Sequence edits in a minibinder against a Zixibacteria diguanylate cyclase

The target was a diguanylate cyclase, or possibly one domain of it, from an unclassified member of the candidate division Zixibacteria. The modelled site comprised a helix face, neighbouring strands and loops, and part of a second helix.

Target sequence: MLCYRSQRDIGANPSSGLPGAAAIEADVDRRVKTSEDFAVCYVDLDNFKAYNDYYGYIYGDKVIRMTATIIRDTVLDLVQDGFIGHIGGDDFVFNVPSLKSVLVSESIIDTFDKMIVAKYNDSDIKRGFIEVANRAGYAERFPIMTISIAIFPNRKVRFTHLGEISHMMADLKKYTKSYPGSNYRVERRAKY

Starting binder, a three-helix design of 64 residues: MSKETVENIVETAVYFARGRSEEELKELLELFKKKLEFYEKRGEKYKASVYRQAVEAIEEEMKR

Predicted complex (target, then binder):
């Protein structure tokens, strides 16, 4: 599914040009109805808020556009029938065959980790962190931004639509963020 | 690459290997071998070792 629909087709995310949440749900529904062995892969950026607080939203938007490009180009290069969507902010989804989900995720991570360096000042990169005031007014250190990918294989998690795994997505996001560095994690729990 | 990421890669290989047909296992094995070859050619010994462990884990599942 290598098509980008015009603004007229509704569902495109204006910040990235990628299909939005409704289109993501429709693609999941289609793949379930055709009994595909696919994975829903949820992507988010670790420490993106701190980046925005430090560098400003204009620079944060450039990171979002870079991330969208990385995901789109990687999926299109590696997968014939892949789907890419942008929920909003730093939240993206891609749907690919389950067996390719690891290869795609590793390639996205490798590319993101190389390219994100250019989104920081040289001194911040050399230091390895930025400092942002927390709610109490104290400086808090945040590492260089990383990317986290949560993989939900349809057959083993056994979901019939995206809403059924929303709680698992929130839990896996929290769990994934507890680890340093860019990473991917596969959800192994069956939906009941 | 952290220790937790290394463990995740090997565990993921085993997870996807379980319950797969022989044809699916061969496909999965080929995908992981491509990553192994990629890191071997770049001289990235640590990453190559991680993917070698994943390949061995898939091969072990194929014997069951």
């Amino acid at each position: 599914m290598l098509c980008y629909r015009s603004q007229r087709d509704i569902g495109a995310n204006p910040s990235s040009g990628l299909p939005g949440a409704a289109a993501i749900e429709a693609d999941v529904d289609r793949r379930v109805k055709t009994s595909e062995d696919f994975a829903v892969c949820y992507v988010d950026l670790d420490n993106f808020k701190a980046y925005n607080d430090y560098y400003g939203y204009i620079y944060g938007d450039k990171v979002i556009r870079m991330t969208a490009t990385i995901i789109r180009d990687t999926v299109l290069d590696l997968v014939q029938d892949g789907f890419i969507g942008h929920i909003g902010g730093d939240d993206f989804v891609f749907n690919v065959p389950s067996l390719k989900s690891v290869l795609v995720s590793e390639s996205i991570i490798d590319t993101f980790d190389k390219m994100i360096v250019a989104k920081y000042n040289d001194s911040d990169i050399k230091r390895g962190f930025i400092e942002v005031a927390n709610r109490a007014g104290y400086a808090e250190r945040f590492p260089i931004m990383t990317i986290s990918i949560a993989i939900f294989p349809n057959r083993k998690v056994r979901f019939t639509h995206l809403g059924e795994i929303s709680h698992m997505m929130a839990d896996l996001k929290k769990y994934t963020k507890s680890y340093p560095g860019s990473n991917y994690r596969v959800e192994r729990r069956a939906k009941y | 690459m952290s220790k937790e990421t290394v463990e995740n890669i090997v565990e993921t290989a085993v997870y996807f290997a379980r319950g797969r047909s022989e044809e699916e296992l061969k496909e999965l094995l080929e995908l992981f071998k491509k990553k192994l070859e990629f890191y071997e050619k770049r001289g990235e010994k640590y990453k190559a070792s991680v993917y070698r462990q994943a390949v061995e884990a898939i091969e072990e599942e194929m014997k069951r």

All structures and outcomes described here were computed, and none was confirmed by experiment. Each candidate was made from the best design so far, called the parent sequence, and compared with it. The starting binder could not be placed reliably on the target.

1. The first candidate, T5S/L31F/Q53K, was predicted to bind more weakly than the starting binder. It shortened a polar side chain in the first helix, put an aromatic ring in the second and added a positive charge to the third. Neither design had a dependable placement, so contacts could not explain the loss.

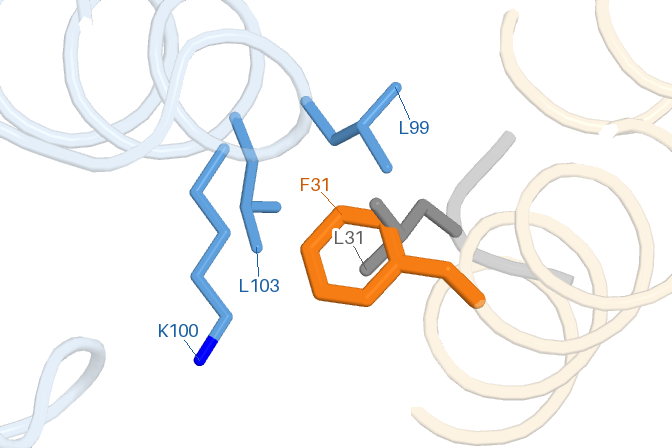
Binder edit L31F, with the old side chain in gray, the new one in orange and target residues L99, K100 and L103 in blue. Here and below, any dashes link polar atoms that lie close in one sampled model; a bond that most other predictions lack is treated as absent in the text.

2. T5F/N8D gave a predicted loss. Two small polar residues of the first helix became an aromatic and an acid, but the binder's position remained uncertain and the cause could not be traced.

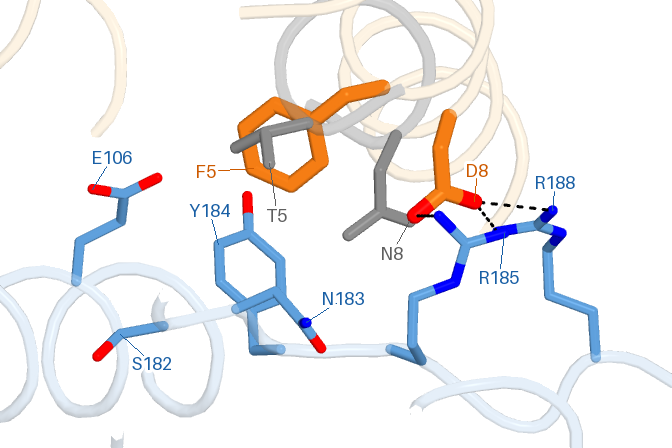
Edits T5F and N8D with target residues E106, N183, Y184, R185 and R188.

3. For L31Y alone, the predicted effect was negative. Like the first candidate, it replaced this second-helix leucine with a ring, suggesting that bulk was unwelcome here, although no reliable contacts supported the inference.

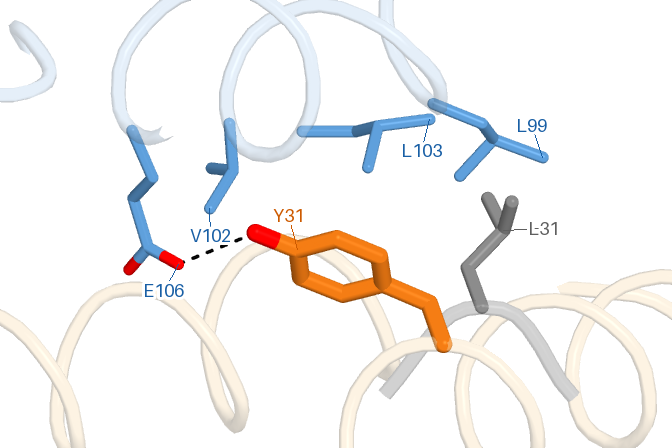
Edit L31Y with target residues L99, V102, L103 and E106.

4. R20F/F32H/K35R left predicted binding about the same. A loop lost a positive charge, while the second helix gained a more polar ring and a different basic group. No convincing arrangement on the target emerged, and the starting binder remained the parent sequence.

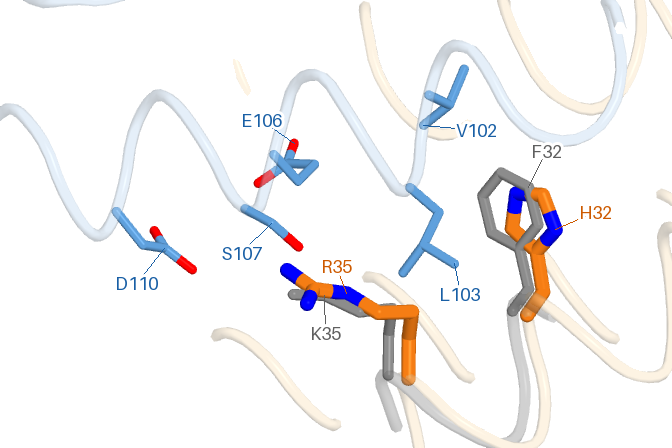
Edits F32H and K35R with target residues V102, L103, E106 and D110.

5. T12I/K35R produced a predicted gain and became the parent sequence. The binder now had a credible placement, with I12 of its first helix resting on target V186. In the second helix, R35 lay against target L103 and E106 and formed salt bridges with E106 and D110. Isoleucine plausibly suited the nonpolar valine better than threonine had, and arginine could span two acids, but neither edit was tested alone.

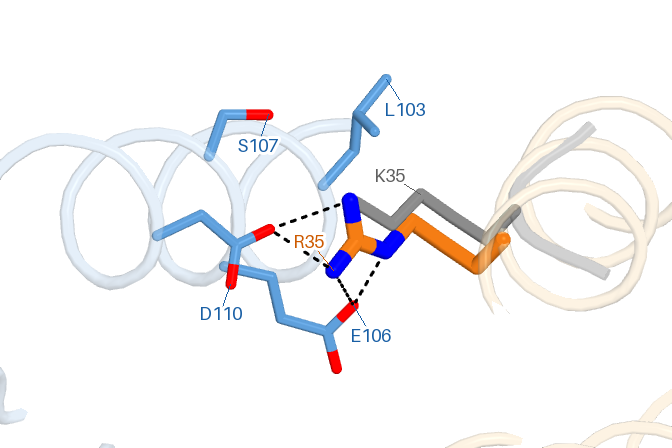
Edit K35R with target residues L103, E106, S107 and D110.

6. E4F/E24K was predicted to be very harmful. In the parent sequence, first-helix E4 had touched target Y179, while second-helix E24 had met target L99 close to the acidic D37. Although lysine might have relieved that repulsion, the candidate could no longer be positioned reliably, and the responsible edit was not identified.

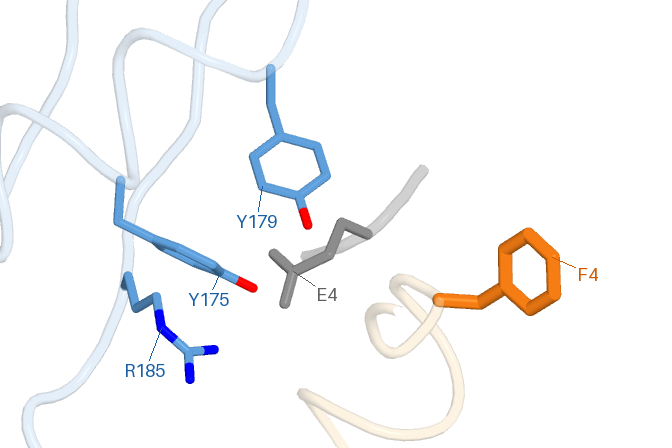
Edit E4F, overlaid on the earlier design's placement, with target residues Y175, Y179 and R185.

7. V10A/L31F/R35K brought a large predicted loss and left the binding arrangement uncertain. Binder V10 had made no consistent target contact, L31 had leaned on target K100, and R35 had paired with target E106 and D110. Weaker salt bridges, crowding by the ring or looser packing within the binder could each have contributed.

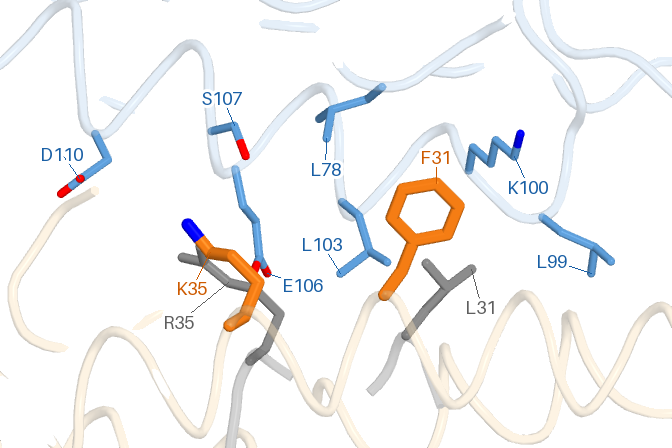
Edits L31F and R35K with target residues K100, L103, E106 and D110.

8. With Y15V, the binder was predicted to bind much more weakly. This first-helix tyrosine had nestled against target K156, V186 and R188, with hydrogen bonds to K156 through its own backbone and to the backbone of E187. Valine was probably too short to cover that surface, and no dependable placement remained.

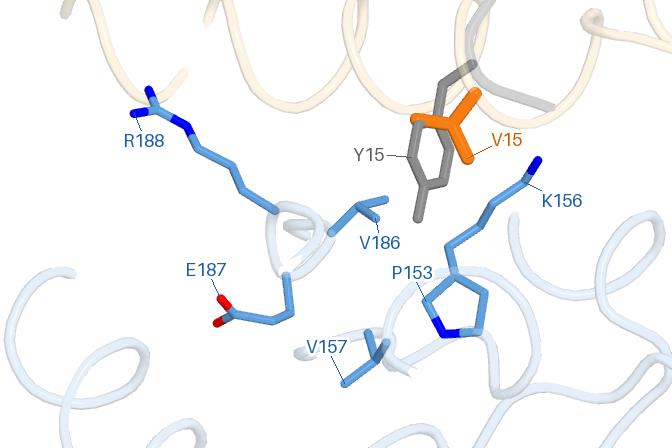
Edit Y15V with target residues K156, V186, E187 and R188.

9. The predicted effect of Y15D was also strongly negative, again without a well-defined complex. An acid might have complemented target K156 and R188, but aspartate lacks the broad face that tyrosine had offered them and V186. Both replacements pointed to a need for the large ring, although both are also less suited to a helix.

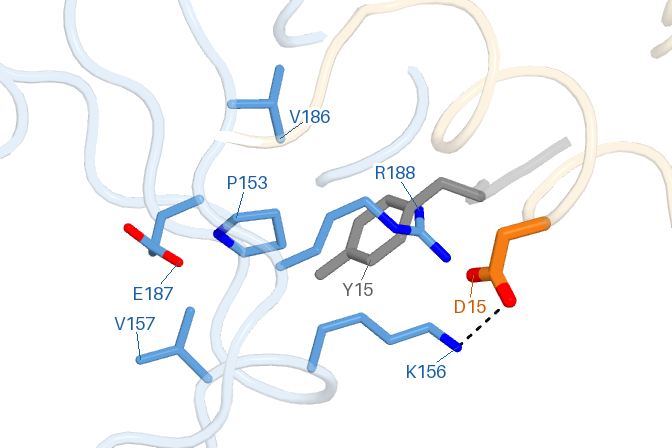
Edit Y15D with target residues P153, K156, V186 and R188.

10. F16R/F38L led to a large predicted loss, and the binder's location became unclear. F16, in the first helix, had occupied a mostly nonpolar patch formed by target S98, L99, V102, P153 and V186, whereas second-helix F38 had only grazed target D110. Placing a charge in that patch was the likelier cause, though the edits were not separated.

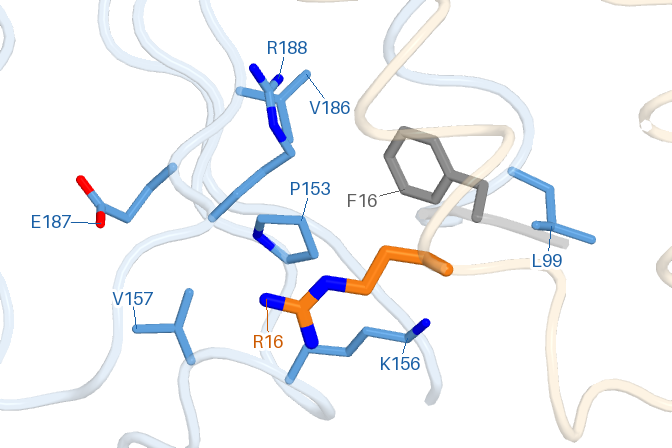
Edit F16R, overlaid on the earlier design's placement, with target residues L99, P153 and V186.

11. R18E was predicted to bind much more tightly and was carried forward. The backbone hydrogen bond of this loop residue moved from target K156 to R155. Binder R20 also came to rest on R155, while Y15 lost its bond to the backbone of target E187. Exchanging a positive charge for a negative one beside two basic target residues probably turned repulsion into attraction.

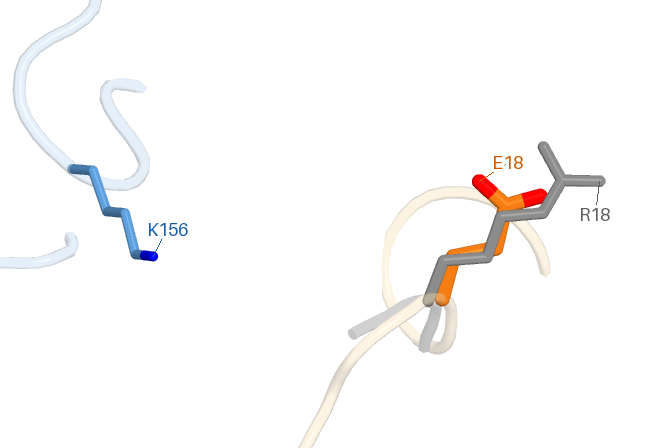
Edit R18E with target residue K156.

12. E4R/F38Y had a strongly negative predicted effect. E4 had hydrogen-bonded to target Y175 and lain against Y179, whereas R4 made only a backbone hydrogen bond to Y179. Binder M1 also lost contact with target E106 and Y184, as did binder S2 with target G181. Y38 met target D110 just as F38 had, so the contacts implicated E4R and a loosened amino terminus.

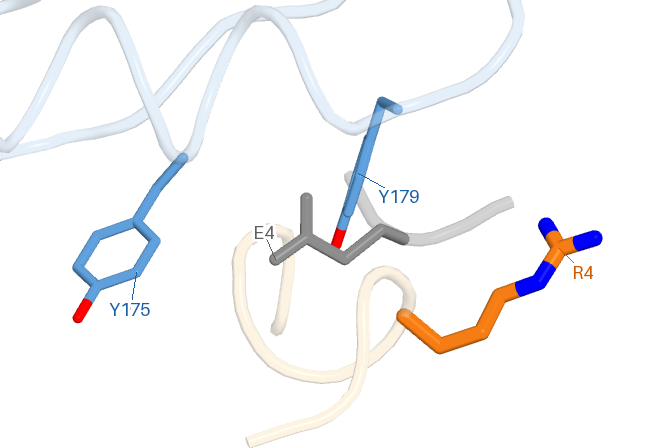
Edit E4R with target residues Y175 and Y179.

13. L31S/R35I/F38Y was predicted to be helpful, and all three edits entered the parent sequence. S31 gave up leucine's contact with target K100, kept L103 and hydrogen-bonded to the backbone of L99. I35 sacrificed the salt bridges but touched target V102 as well as L103 and E106, and Y38 gained hydrogen bonds to target D110 and K114. Binder I12, L28 and F32 newly reached target Y184, L99 and V102, respectively, although binder T5 lost a hydrogen bond to the Y184 backbone and Y15 left target P153. The second helix appeared to fit more closely, but no single edit could be credited.

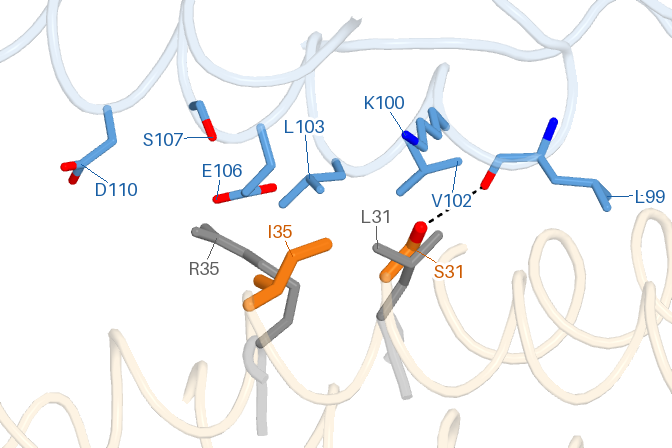
Edits L31S and R35I with target residues L99, K100, V102, L103 and E106.

14. A large predicted loss followed E11K/L28M. First-helix E11 had formed a salt bridge with target R188, which the like-charged K11 scarcely reached. In the second helix, M28 only brushed target L99, where leucine had sat firmly. The hydrogen bonds of binder E18 and S31 also disappeared. Charge reversal was a plausible cause, though poorer packing may have added to it.

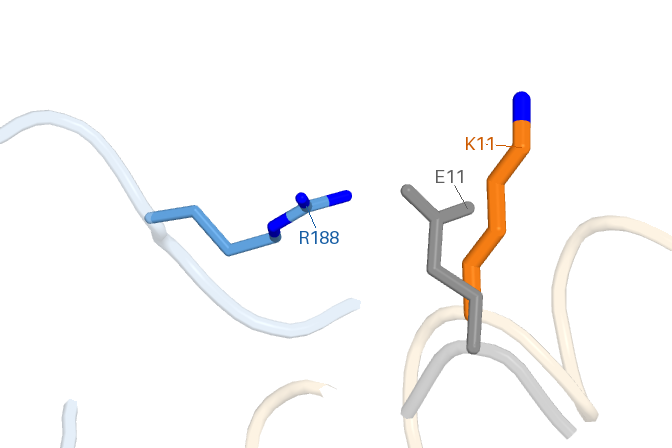
Edit E11K with target residue R188.

15. The S2D/E18R/S31Y candidate was predicted to bind far more weakly and had no trustworthy placement. Binder S2 had lacked a regular partner, while E18 and S31 had hydrogen-bonded to target R155 and L99, respectively. The candidate undid the favorable charge reversal and returned a ring to position 31, either of which could explain the result.

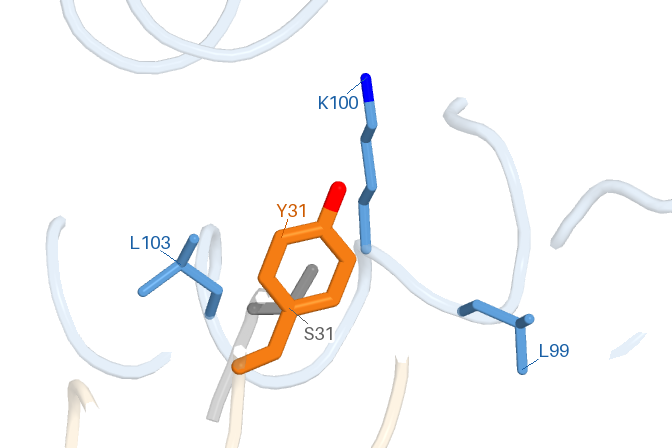
Edit S31Y with target residues L99, K100 and L103.

16. R20P/F32L/I35M was predicted to be severely harmful, and the binder shifted on the target. P20 lost arginine's salt bridge with target D37 and most of its contact with L99 and R155. L32 moved from target V102 to L103, while M35 left V102 and E106 for L78, retaining L103. New hydrogen bonds from binder T5 and N8 apparently did not compensate, and binder E4, I12 and Y15 lost contact with target Y179, Y184 and V186, respectively.

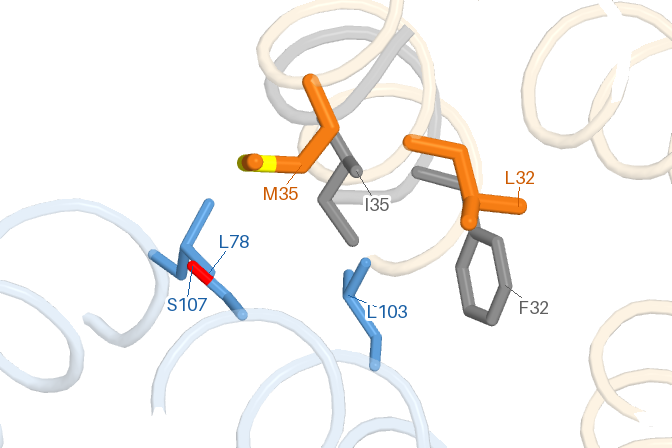
Edits F32L and I35M, with the old binder overlaid on the new placement, beside target residues L78, L103 and S107.

17. I12V was predicted to be harmless, but offered no clear gain and was not retained. Valine kept the contact with target V186 and lost the one with Y184, suggesting that a branched nonpolar group against V186 was sufficient.

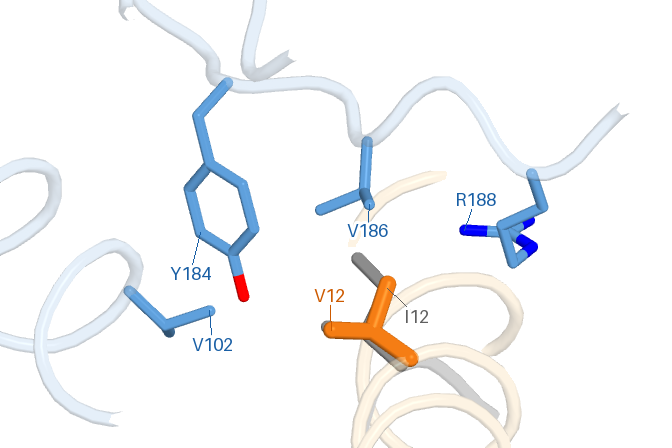
Edit I12V with target residues V102, Y184, V186 and R188.

18. The predicted effect of R42E/K47V was positive, and both edits were kept. Second-helix R42 had stood near the like-charged target K114, which E42 touched only lightly. In the third helix, V47 gave up lysine's salt bridge with target E106 and found no lasting partner. Binder T5 regained its bond to the backbone of target Y184, binder E44 no longer lay near target D110, and S31 lost its hydrogen bond. Reduced repulsion may have outweighed the losses, but the edits were tested only together.

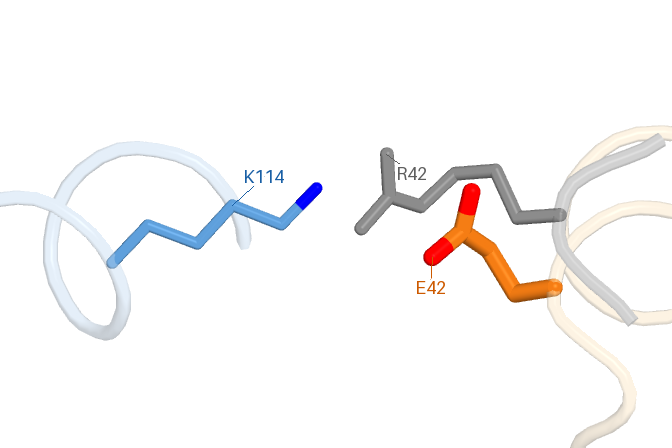
Edit R42E with target residue K114.

This last candidate was the best overall. It carried T12I/R18E/L31S/K35I/F38Y/R42E/K47V relative to the start, had a confidently modelled interface and was predicted to bind far more tightly.

Final sequence: MSKETVENIVEIAVYFAEGRSEEELKELLESFKKILEYYEKEGEKYVASVYRQAVEAIEEEMKR

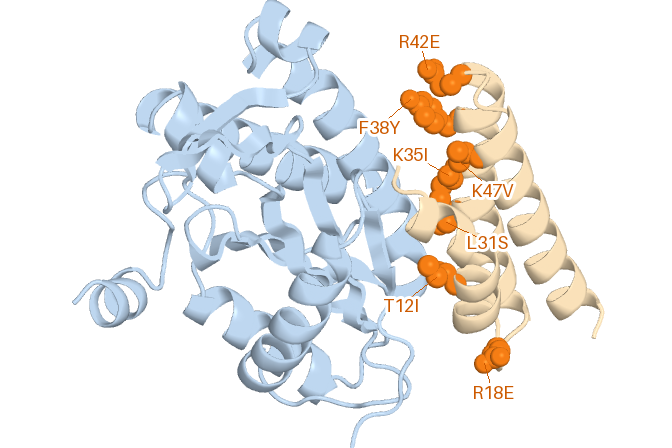
The final complex, with the target in pale blue, the binder in pale orange and side chains that differ from the start as orange spheres.

The predictions favored a nonpolar centre, with binder Y15 spread across target P153, K156, V186 and R188, F16 on the patch around target L99 and V102, and isoleucine or valine at position 12. Along the target helix they favored the combination of nonpolar L28, F32 and I35, a small S31, and Y38 hydrogen-bonding to target D110 and K114.

At the rim, they favored acids at binder positions 4, 11 and 18, which in the final model paired with target R185, R188 and K156, respectively, and possibly at 42, near target K114. Binder R20 supplied the opposite charge for target D37. Of these charges, only position 18 was tested alone. The predictions disfavored small replacements for Y15 and aromatic rings at 31. Less certainly, because the edits came in groups, they also disfavored positive charges at 4, 11 and 16 and the joint replacement of R20, F32 and I35.